The starting design is a 113-residue nanobody set against a bacterial carboxymuconolactone decarboxylase-like domain-containing protein. All structures and binding effects here are computed predictions, not experimental results.

Target: MQPGAPAGDTPPPQPPWLSVIEHRDPQFADSYLAMRERILKDGAIPAKYKLLIGMVTDAIAAHPDGVRTLADNARAAGATEPEVTEAVEVGYLYGGTAALVMGANAFGG

Starting design: QVQLQESGGGLVQAGGSLRLSCAASGNKFSISLNGWYRQAPGKEREFVAAITDDGTTNYADSVKGRFTISRDNAKNTVYLQMNSLKPEDTAVYYCASLVTDYWGQGTQVTVSS

In silico complex, binder last:
């Protein structure tokens, strides 16, 4: 089961890569989670737009699952379809056609 | 470590009500940006409701007016009050963090006609 969404099967309780890191250094994993929440929660920039910034970053980095997940979380936090679309277009302007192809993962398939 | 735990699922007759809870374990994890999702057998998981840090709520059209998401920061718990339940609400309900991508294990809700 794939991709970009919190998929069709039972989701793991946390991302698998984080489980790997947590096993080796649980204190580091705790610090990472606290920092991630501090960065992404509502602040000077609403969380929905920080999640779209993350989506664009993942599109440029060619992480299609991250693009879908962050777009969906941005929508849940209140981002509108035009806002998601414009964020994908910004990714194209700075990341080129490859980022646009990855950005398409923000939409269902 | 397991971060989110759902509870409150069960069997209920159509028209009934149920309240789901999602508790974050540990003090290093906030439940301030959380959502509920559901997955019926053979269907894709779908968004149900979310609450943000400032208390703004967002709902799927299919549940708007019937479901209410709320948060108790002192208990580090998010709730989903489900009223006027219909058989099509039958699903496993998952709590998830909008910012860390953590998911609970799910709680079954079954609405009989």
């Amino acid at each position: 089961m794939q991709p970009g969404a919190p998929a069709g099967d039972t989701p793991p309780p946390q991302p698998p890569w984080l489980s790997v890191i947590e096993h080796r250094d649980p204190q580091f994993a705790d610090s990472y989670l606290a920092m991630r929440e501090r960065i992404l929660k509502d602040g000077a920039i609403p969380a929905k737009y920080k999640l779209l910034i993350g989506m664009v970053t993942d599109a440029i980095a060619a992480h299609p699952d991250g693009v879908r997940t962050l777009a969906d979380n941005a929508r849940a936090a209140g981002a509108t379809e035009p806002e998601v679309t414009e964020a994908v277009e910004v990714g194209y302007l700075y990341g080129g056609t490859a980022a646009l192809v990855m950005g398409a993962n923000a939409f269902g398939g | 470590q397991v971060q989110l735990q759902e509870s409150g699922g069960g069997l209920v007759q159509a028209g009934g009500s149920l309240r789901l809870s999602c508790a974050a374990s540990g003090n290093k994890f906030s439940i301030s940006l959380n959502g509920w999702y559901r997955q019926a057998p053979g269907k894709e998981r779908e968004f149900v409701a979310a609450i943000t840090d400032d208390g703004t709520t967002n709902y799927a059209d299919s549940v708007k007016g019937r479901f209410t998401i709320s948060r108790d920061n002192a208990k580090n718990t998010v709730y989903l009050q489900m009223n006027s339940l219909k058989p099509e609400d039958t699903a496993v309900y998952y709590c998830a963090s909008l910012v860390t991508d953590y998911w609970g294990q799910g709680t079954q809700v079954t609405v009989s006609s």

Numbering runs sequentially along each chain. The binder's CDR1 and CDR3 loops meet the target's helical stretch from Asp30 to Leu40, while CDR2 faces target Asp42, Ala76 and Ala77. The framework rests against target Pro11 and Pro13. Each round mutates the parent, the best binder so far.

## Round 1

Judge the Asp53Leu + Asp54Val + Asn58Gly variant: does predicted binding drop? Yes, it drops. Two negative charges near target Asp42 disappear, but so do the hydrogen bonds from binder position 53. Gly58 also loses the bond to target Ala76's backbone. These polar contacts may outweigh the relief from repulsion.

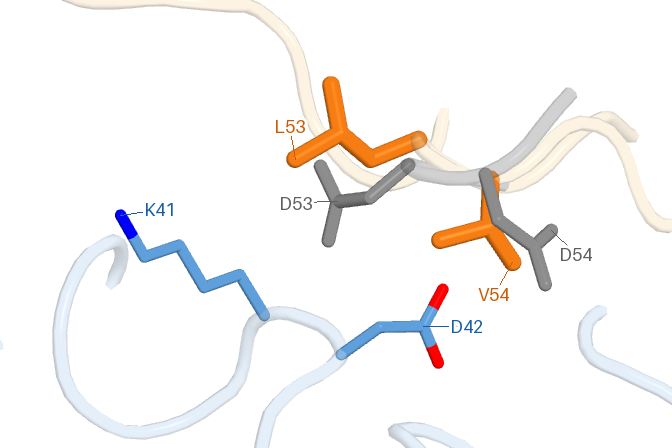
Asp53Leu and Asp54Val near target Lys41 and Asp42, with old side chains gray, new ones orange and target residues blue. Here and below, any dashes link polar atoms that lie close in one sampled model; a bond that most other predictions lack is treated as absent in the text.

## Round 2

What does Asp53Ser + Asn58Thr do to predicted affinity? It raises it. Binder Ser53 still hydrogen-bonds to target Asp42, without aspartate's repelling charge. Thr58 keeps the bond to target Ala76's backbone and adds packing there. Either could help, and both are carried forward.

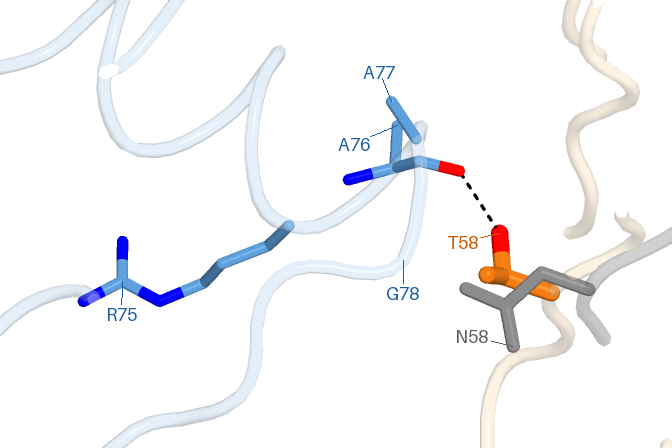
Asn58Thr beside target Ala76 and Ala77.

## Round 3

True or false: Asp54Gly + Val99Ile strengthens predicted binding. False; it is essentially unchanged. Binder Gly54 keeps its backbone bond to target Asp42, shedding both charge and packing, which may offset each other. In CDR3, Ile99 contacts target Arg36 and Leu40 just as valine did. The parent stays.

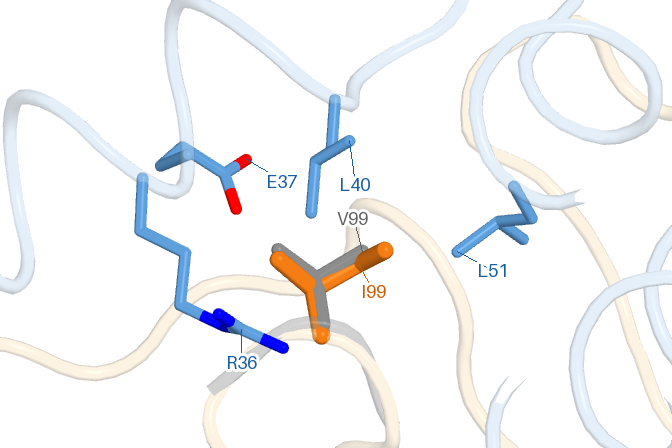
Val99Ile among target Arg36, Leu40 and Leu51.

## Round 4

Does Leu33Thr + Asp101Gln + Tyr102Glu enhance modelled binding? No, it reduces it sharply, leaving no reliable pose. In the parent, binder Leu33 covers target Asn73, Ala76 and Ala77, Asp101 touches target Pro15, and Tyr102 meets target Gln14 and Leu33. Polar replacements for leucine and tyrosine plausibly suit these largely nonpolar surfaces poorly.

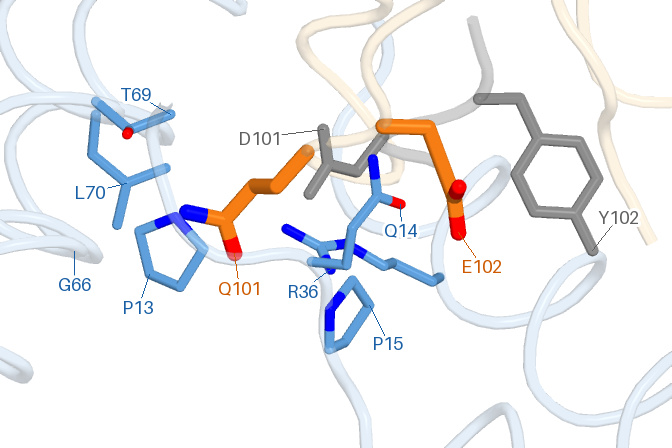
Asp101Gln and Tyr102Glu near target Gln14 and Pro15.

## Round 5

Would Phe29Tyr + Ser32Ala + Val99Ile + Thr100Ser make a stronger or weaker candidate? Stronger, by prediction. Binder Ile99 now also reaches target Leu51, and Ala32 keeps its backbone bond to target Glu37 despite losing the hydroxyl. Tyr29 makes no lasting contact, and Ser100 only grazes the target. Val99Ile brought no gain alongside Asp54Gly, so credit is uncertain. All four join the parent.

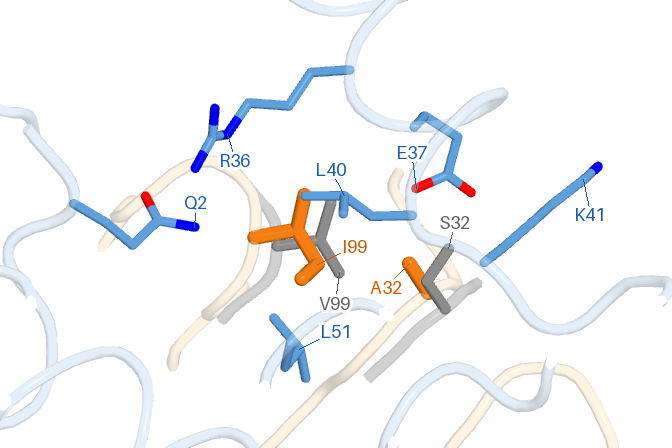
Val99Ile and Ser32Ala near target Glu37, Leu40, Lys41 and Leu51.

## Round 6

Would Ala50Gly + Leu98Ala + Ser100Glu + Tyr102Trp disrupt predicted binding? Yes, severely, and no dependable pose emerges. Trimming binder positions 50 and 98 may leave gaps over target Ala76, while added charge and bulk may fit poorly near target Leu33. The causes cannot be separated.

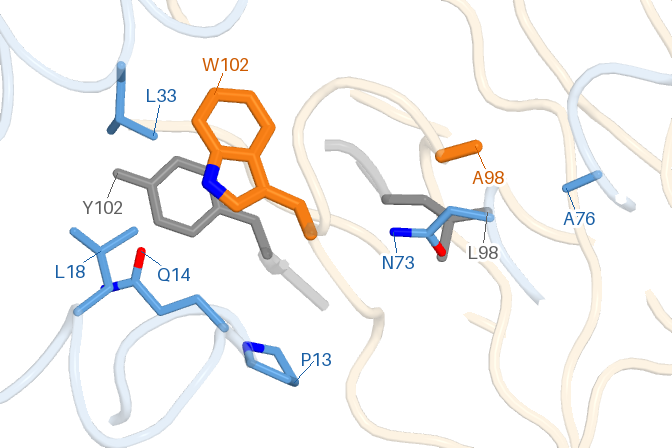
Tyr102Trp and Leu98Ala with target Gln14, Leu18, Leu33, Asn73 and Ala76.

## Round 7

Judge Ser53Pro + Ser100Gly: does modelled binding drop? Yes, steeply, with no trustworthy pose. Proline lacks both the hydroxyl and the backbone NH that binder Ser53 offers target Asp42. That seems the likelier cause, since Ser100 made little contact.

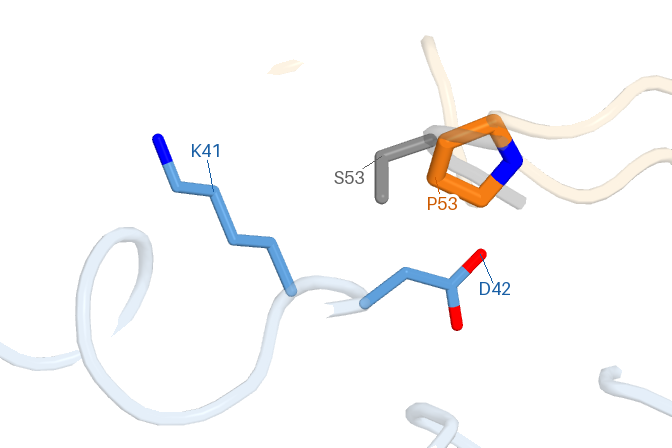
Ser53Pro beside target Lys41 and Asp42.

## Round 8

What does Ala32Ser + Thr58Ser do to predicted affinity? It lowers it greatly. The pose shifts, and binder residues 31 and 32 lose their backbone bonds to target Glu37. Ser58 still bonds to target Ala76 but no longer packs there. An earlier parent tolerated Ser32, which casts suspicion on the loss of threonine's methyl group.

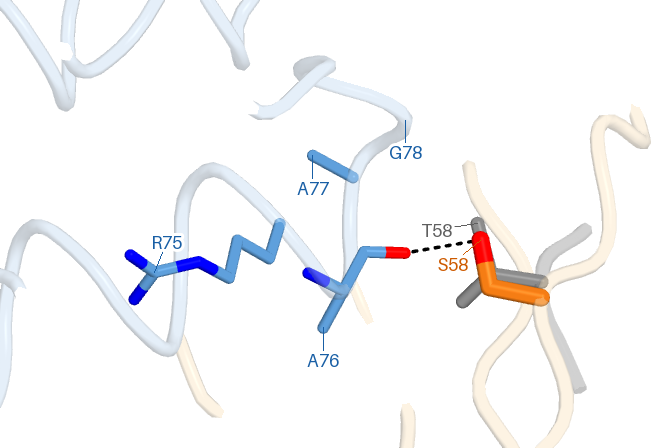
Thr58Ser beside target Ala76 and Ala77.

## Round 9

True or false: Asp54Val + Thr58Leu strengthens predicted binding. False; it becomes much weaker. Binder Val54 and Leu58 still pack on target Asp42 and Ala76, respectively, but each loses a hydrogen bond. Nonpolar contact alone appears insufficient here.

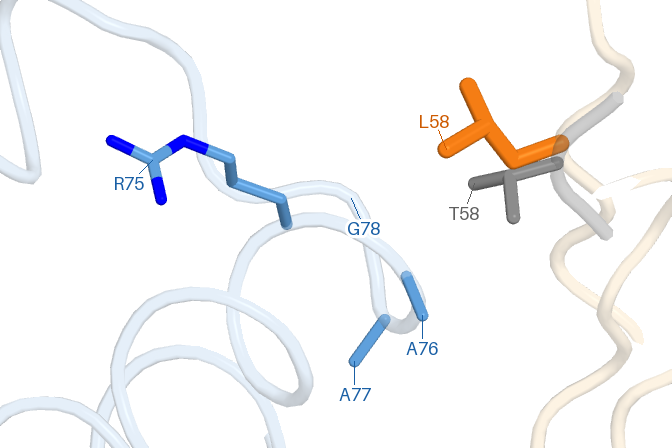
Thr58Leu beside target Ala76 and Ala77.

## Round 10

Does Asp54Glu + Thr56Leu + Ser100Asn + Asp101Trp enhance computed binding? No, it reduces it. Binder Glu54 keeps the bond to target Asp42, Leu56 makes only glancing contact, and Asn100 bonds to target Leu33's backbone. Trp101 spreads across target Gln14, Pro15, Leu18, Leu33 and Arg36. However, the pose moves and binder Tyr102 loses packing, so the tryptophan may displace its neighbour.

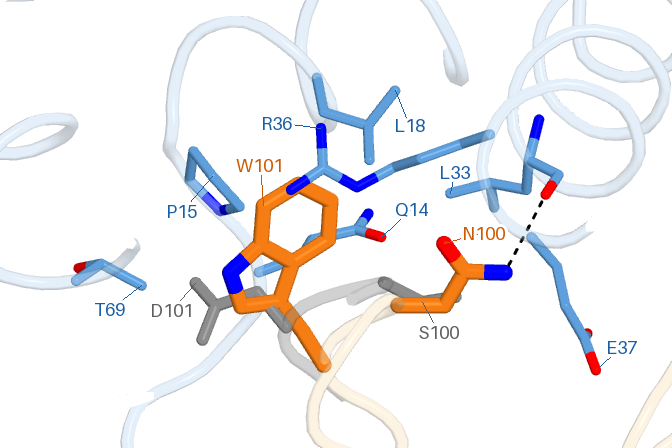
Asp101Trp and Ser100Asn near target Pro15, Leu18, Leu33 and Arg36.

## Round 11

Would Leu33Ile + Tyr102Arg be a stronger or weaker candidate? Far weaker, the prediction suggests. Binder Ile33 only brushes the surface leucine covered. Arg102 trades packing on target Leu18 and Leu33 for a salt bridge to target Glu22, while binder Lys28 loses its own bridge there. The new ion pair seems poor compensation.

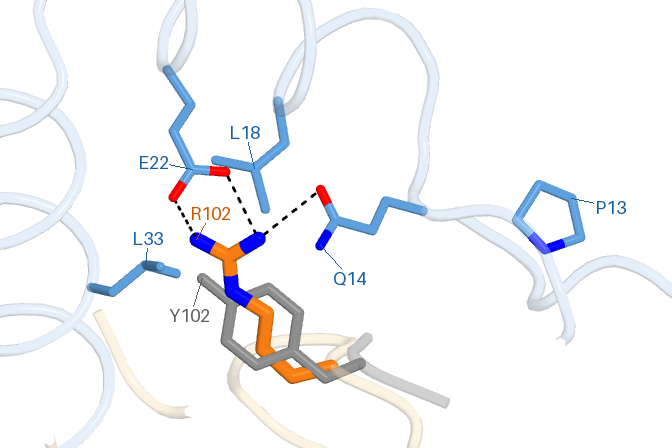
Tyr102Arg among target Gln14, Leu18, Glu22 and Leu33.

## Round 12

Would Ala32Met + Thr52Trp disrupt modelled binding? Yes, badly, and the complex cannot be placed reliably. Binder Ala32 sat against target Glu37 and Lys41, while Thr52 bonded to target Asp42 and packed on Ala77. Much larger side chains probably crowd these close contacts.

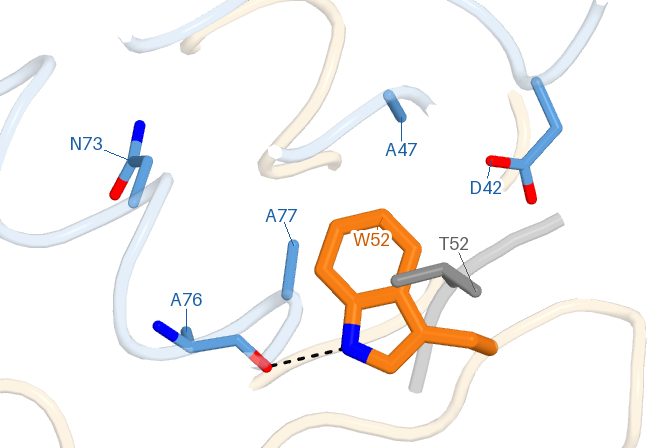
Thr52Trp near target Asp42, Ala76 and Ala77.

## Round 13

Judge Ala50Thr + Asp54Glu + Thr56Ala + Asp101Leu: does predicted binding drop? Yes, by a wide margin. Binder Thr50 gains a bond to target Ala76, and Leu101 packs broadly around target Leu18. But Glu54 loses the bond to target Asp42, Ala56 loses contact, and binder Leu33 and Thr52 lose packing. The larger residue at 50 may unsettle these neighbours.

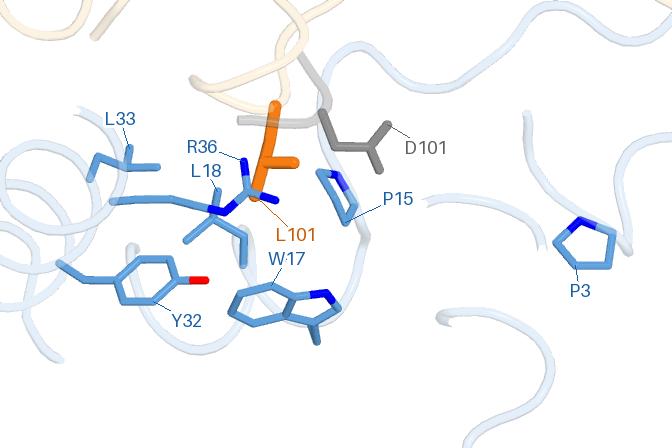
Asp101Leu near target Pro15, Trp17, Leu18 and Arg36.

## Round 14

What does Lys28His + Thr52Arg + Thr58Val do to computed affinity? It lowers it substantially. Binder His28 gives up salt bridges to target Glu22 and Asp30, and Val58 lacks the hydroxyl to bond with target Ala76. Arg52 pairs with target Asp42 but also approaches the positive target Lys48, possibly blunting that gain.

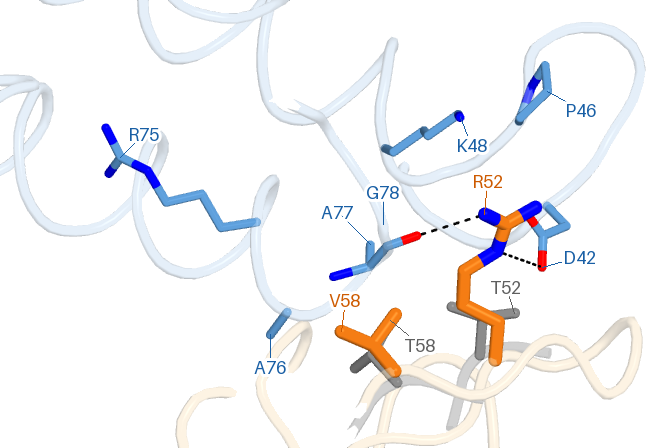
Thr52Arg and Thr58Val near target Asp42, Lys48, Ala76 and Ala77.

## Round 15

True or false: Leu33Lys + Leu98Phe strengthens predicted binding. False; it weakens greatly, with no credible pose. Both binder leucines faced target Asn73 and Ala76, Leu98 only lightly. A charge and a bulky ring may be hard to accommodate there.

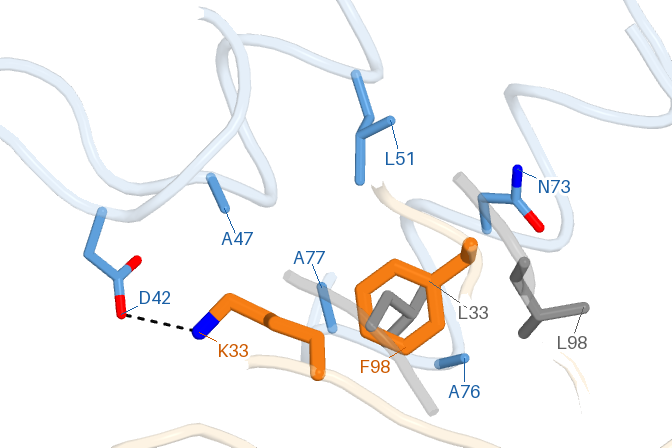
Leu98Phe and Leu33Lys near target Asn73, Ala76 and Ala77.

## Round 16

Does Ser30Tyr + Leu98Phe enhance modelled binding? No, it reduces it markedly. Binder Tyr30 exchanges serine's bond to target Glu37 for contacts with target Asp30, Leu33 and Ala34. Phe98 packs on target Asn73 and Ala76, and the pose shifts. Beyond that movement, the contacts do not explain the loss.

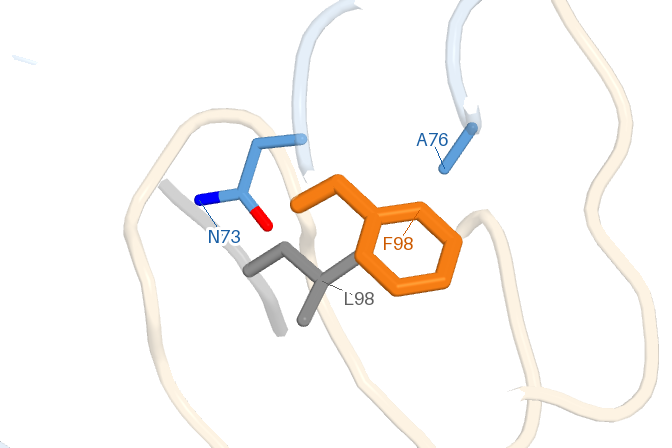
Leu98Phe beside target Asn73 and Ala76.

## Round 17

Would Ser30Tyr + Ser100Ile + Asp101Gly be a stronger or weaker candidate? Stronger, according to the prediction. Binder Tyr30 gives up the bond to target Glu37 but packs on it and on target Leu33. Ile100 also settles on that leucine, while Gly101 removes a charge near target Pro15. Better nonpolar coverage may explain the gain, and all three are kept. Tyr30's presence here points to Phe98 as the previous round's likelier problem.

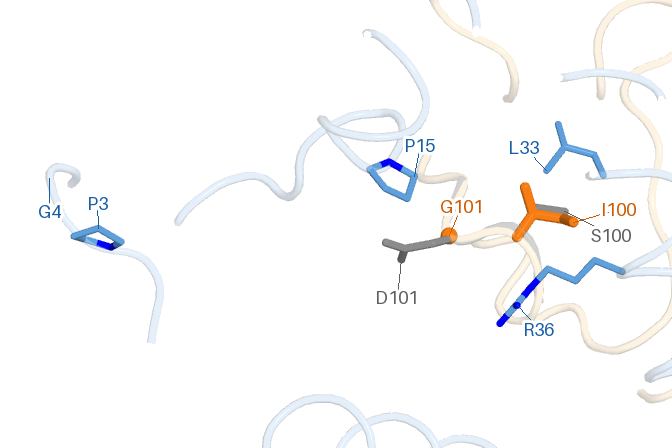
Asp101Gly and Ser100Ile near target Pro15, Leu33 and Arg36.

## Round 18

Would Ala50Leu + Thr58Ser disrupt predicted binding? Yes, heavily, leaving the pose uncertain. Both binder positions packed on target Ala76. Leucine may overfill the space, while serine again lacks threonine's methyl group.

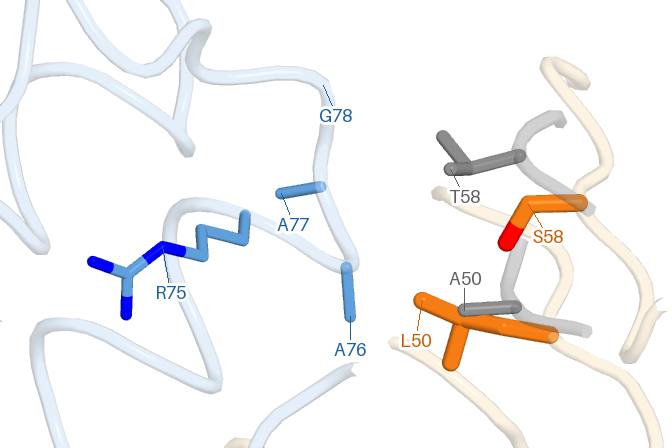
Thr58Ser and Ala50Leu around target Ala76.

## Round 19

Judge Leu33Ile + Ser53Arg: does computed binding drop? Yes, considerably. Binder Ile33 retains packing only on target Ala77. Despite its complementary charge, Arg53 makes no stable contact, and binder positions 52 through 54 all lose their bonds to target Asp42. This site seems to prefer a short hydrogen-bond donor.

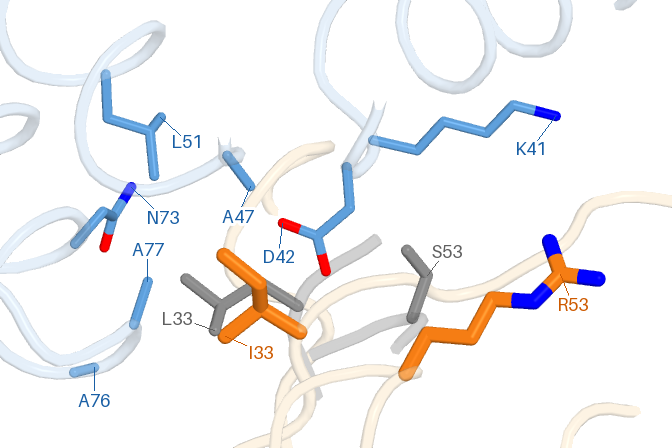
Leu33Ile and Ser53Arg with target Asp42, Asn73, Ala76 and Ala77.

## What the predictions favor

The best design comes from round 17, with a confidently modelled interface and far better predicted binding than the start. It carries Phe29Tyr + Ser30Tyr + Ser32Ala + Asp53Ser + Asn58Thr + Val99Ile + Thr100Ile + Asp101Gly.

Final design: QVQLQESGGGLVQAGGSLRLSCAASGNKYYIALNGWYRQAPGKEREFVAAITSDGTTTYADSVKGRFTISRDNAKNTVYLQMNSLKPEDTAVYYCASLIIGYWGQGTQVTVSS

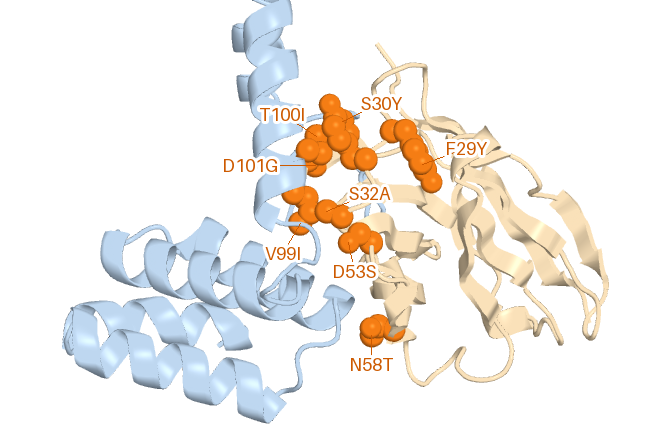
The final complex, with the target pale blue, the binder pale orange and side chains that differ from the start as orange spheres.

Because mutations always came in groups, individual preferences are inferences. Around target Asp42, the predictions favor short polar binder residues: Thr52, Ser53 and a preserved backbone bond from position 54. At target Ala76, they favor a small Ala50 and Thr58, which supplies both a hydrogen bond and packing.

Elsewhere they favor well-fitted nonpolar surface. Binder Leu33 covers target Asn73, Ala76 and Ala77, with Leu98 retained nearby. Ile99 meets target Arg36, Leu40 and Leu51, Tyr30 and Ile100 share target Leu33, and Tyr102 rests on target Gln14 and Leu18. Binder Lys28 supplies positive charge to target Glu22 and Asp30, while the backbone at binder positions 31 and 32 holds target Glu37.

The predictions discourage bulk at binder positions 32, 50, 52, 98 and 101, charge at 33 and 102, and changes that sacrifice CDR2's hydrogen bonds, even when they offer new contacts.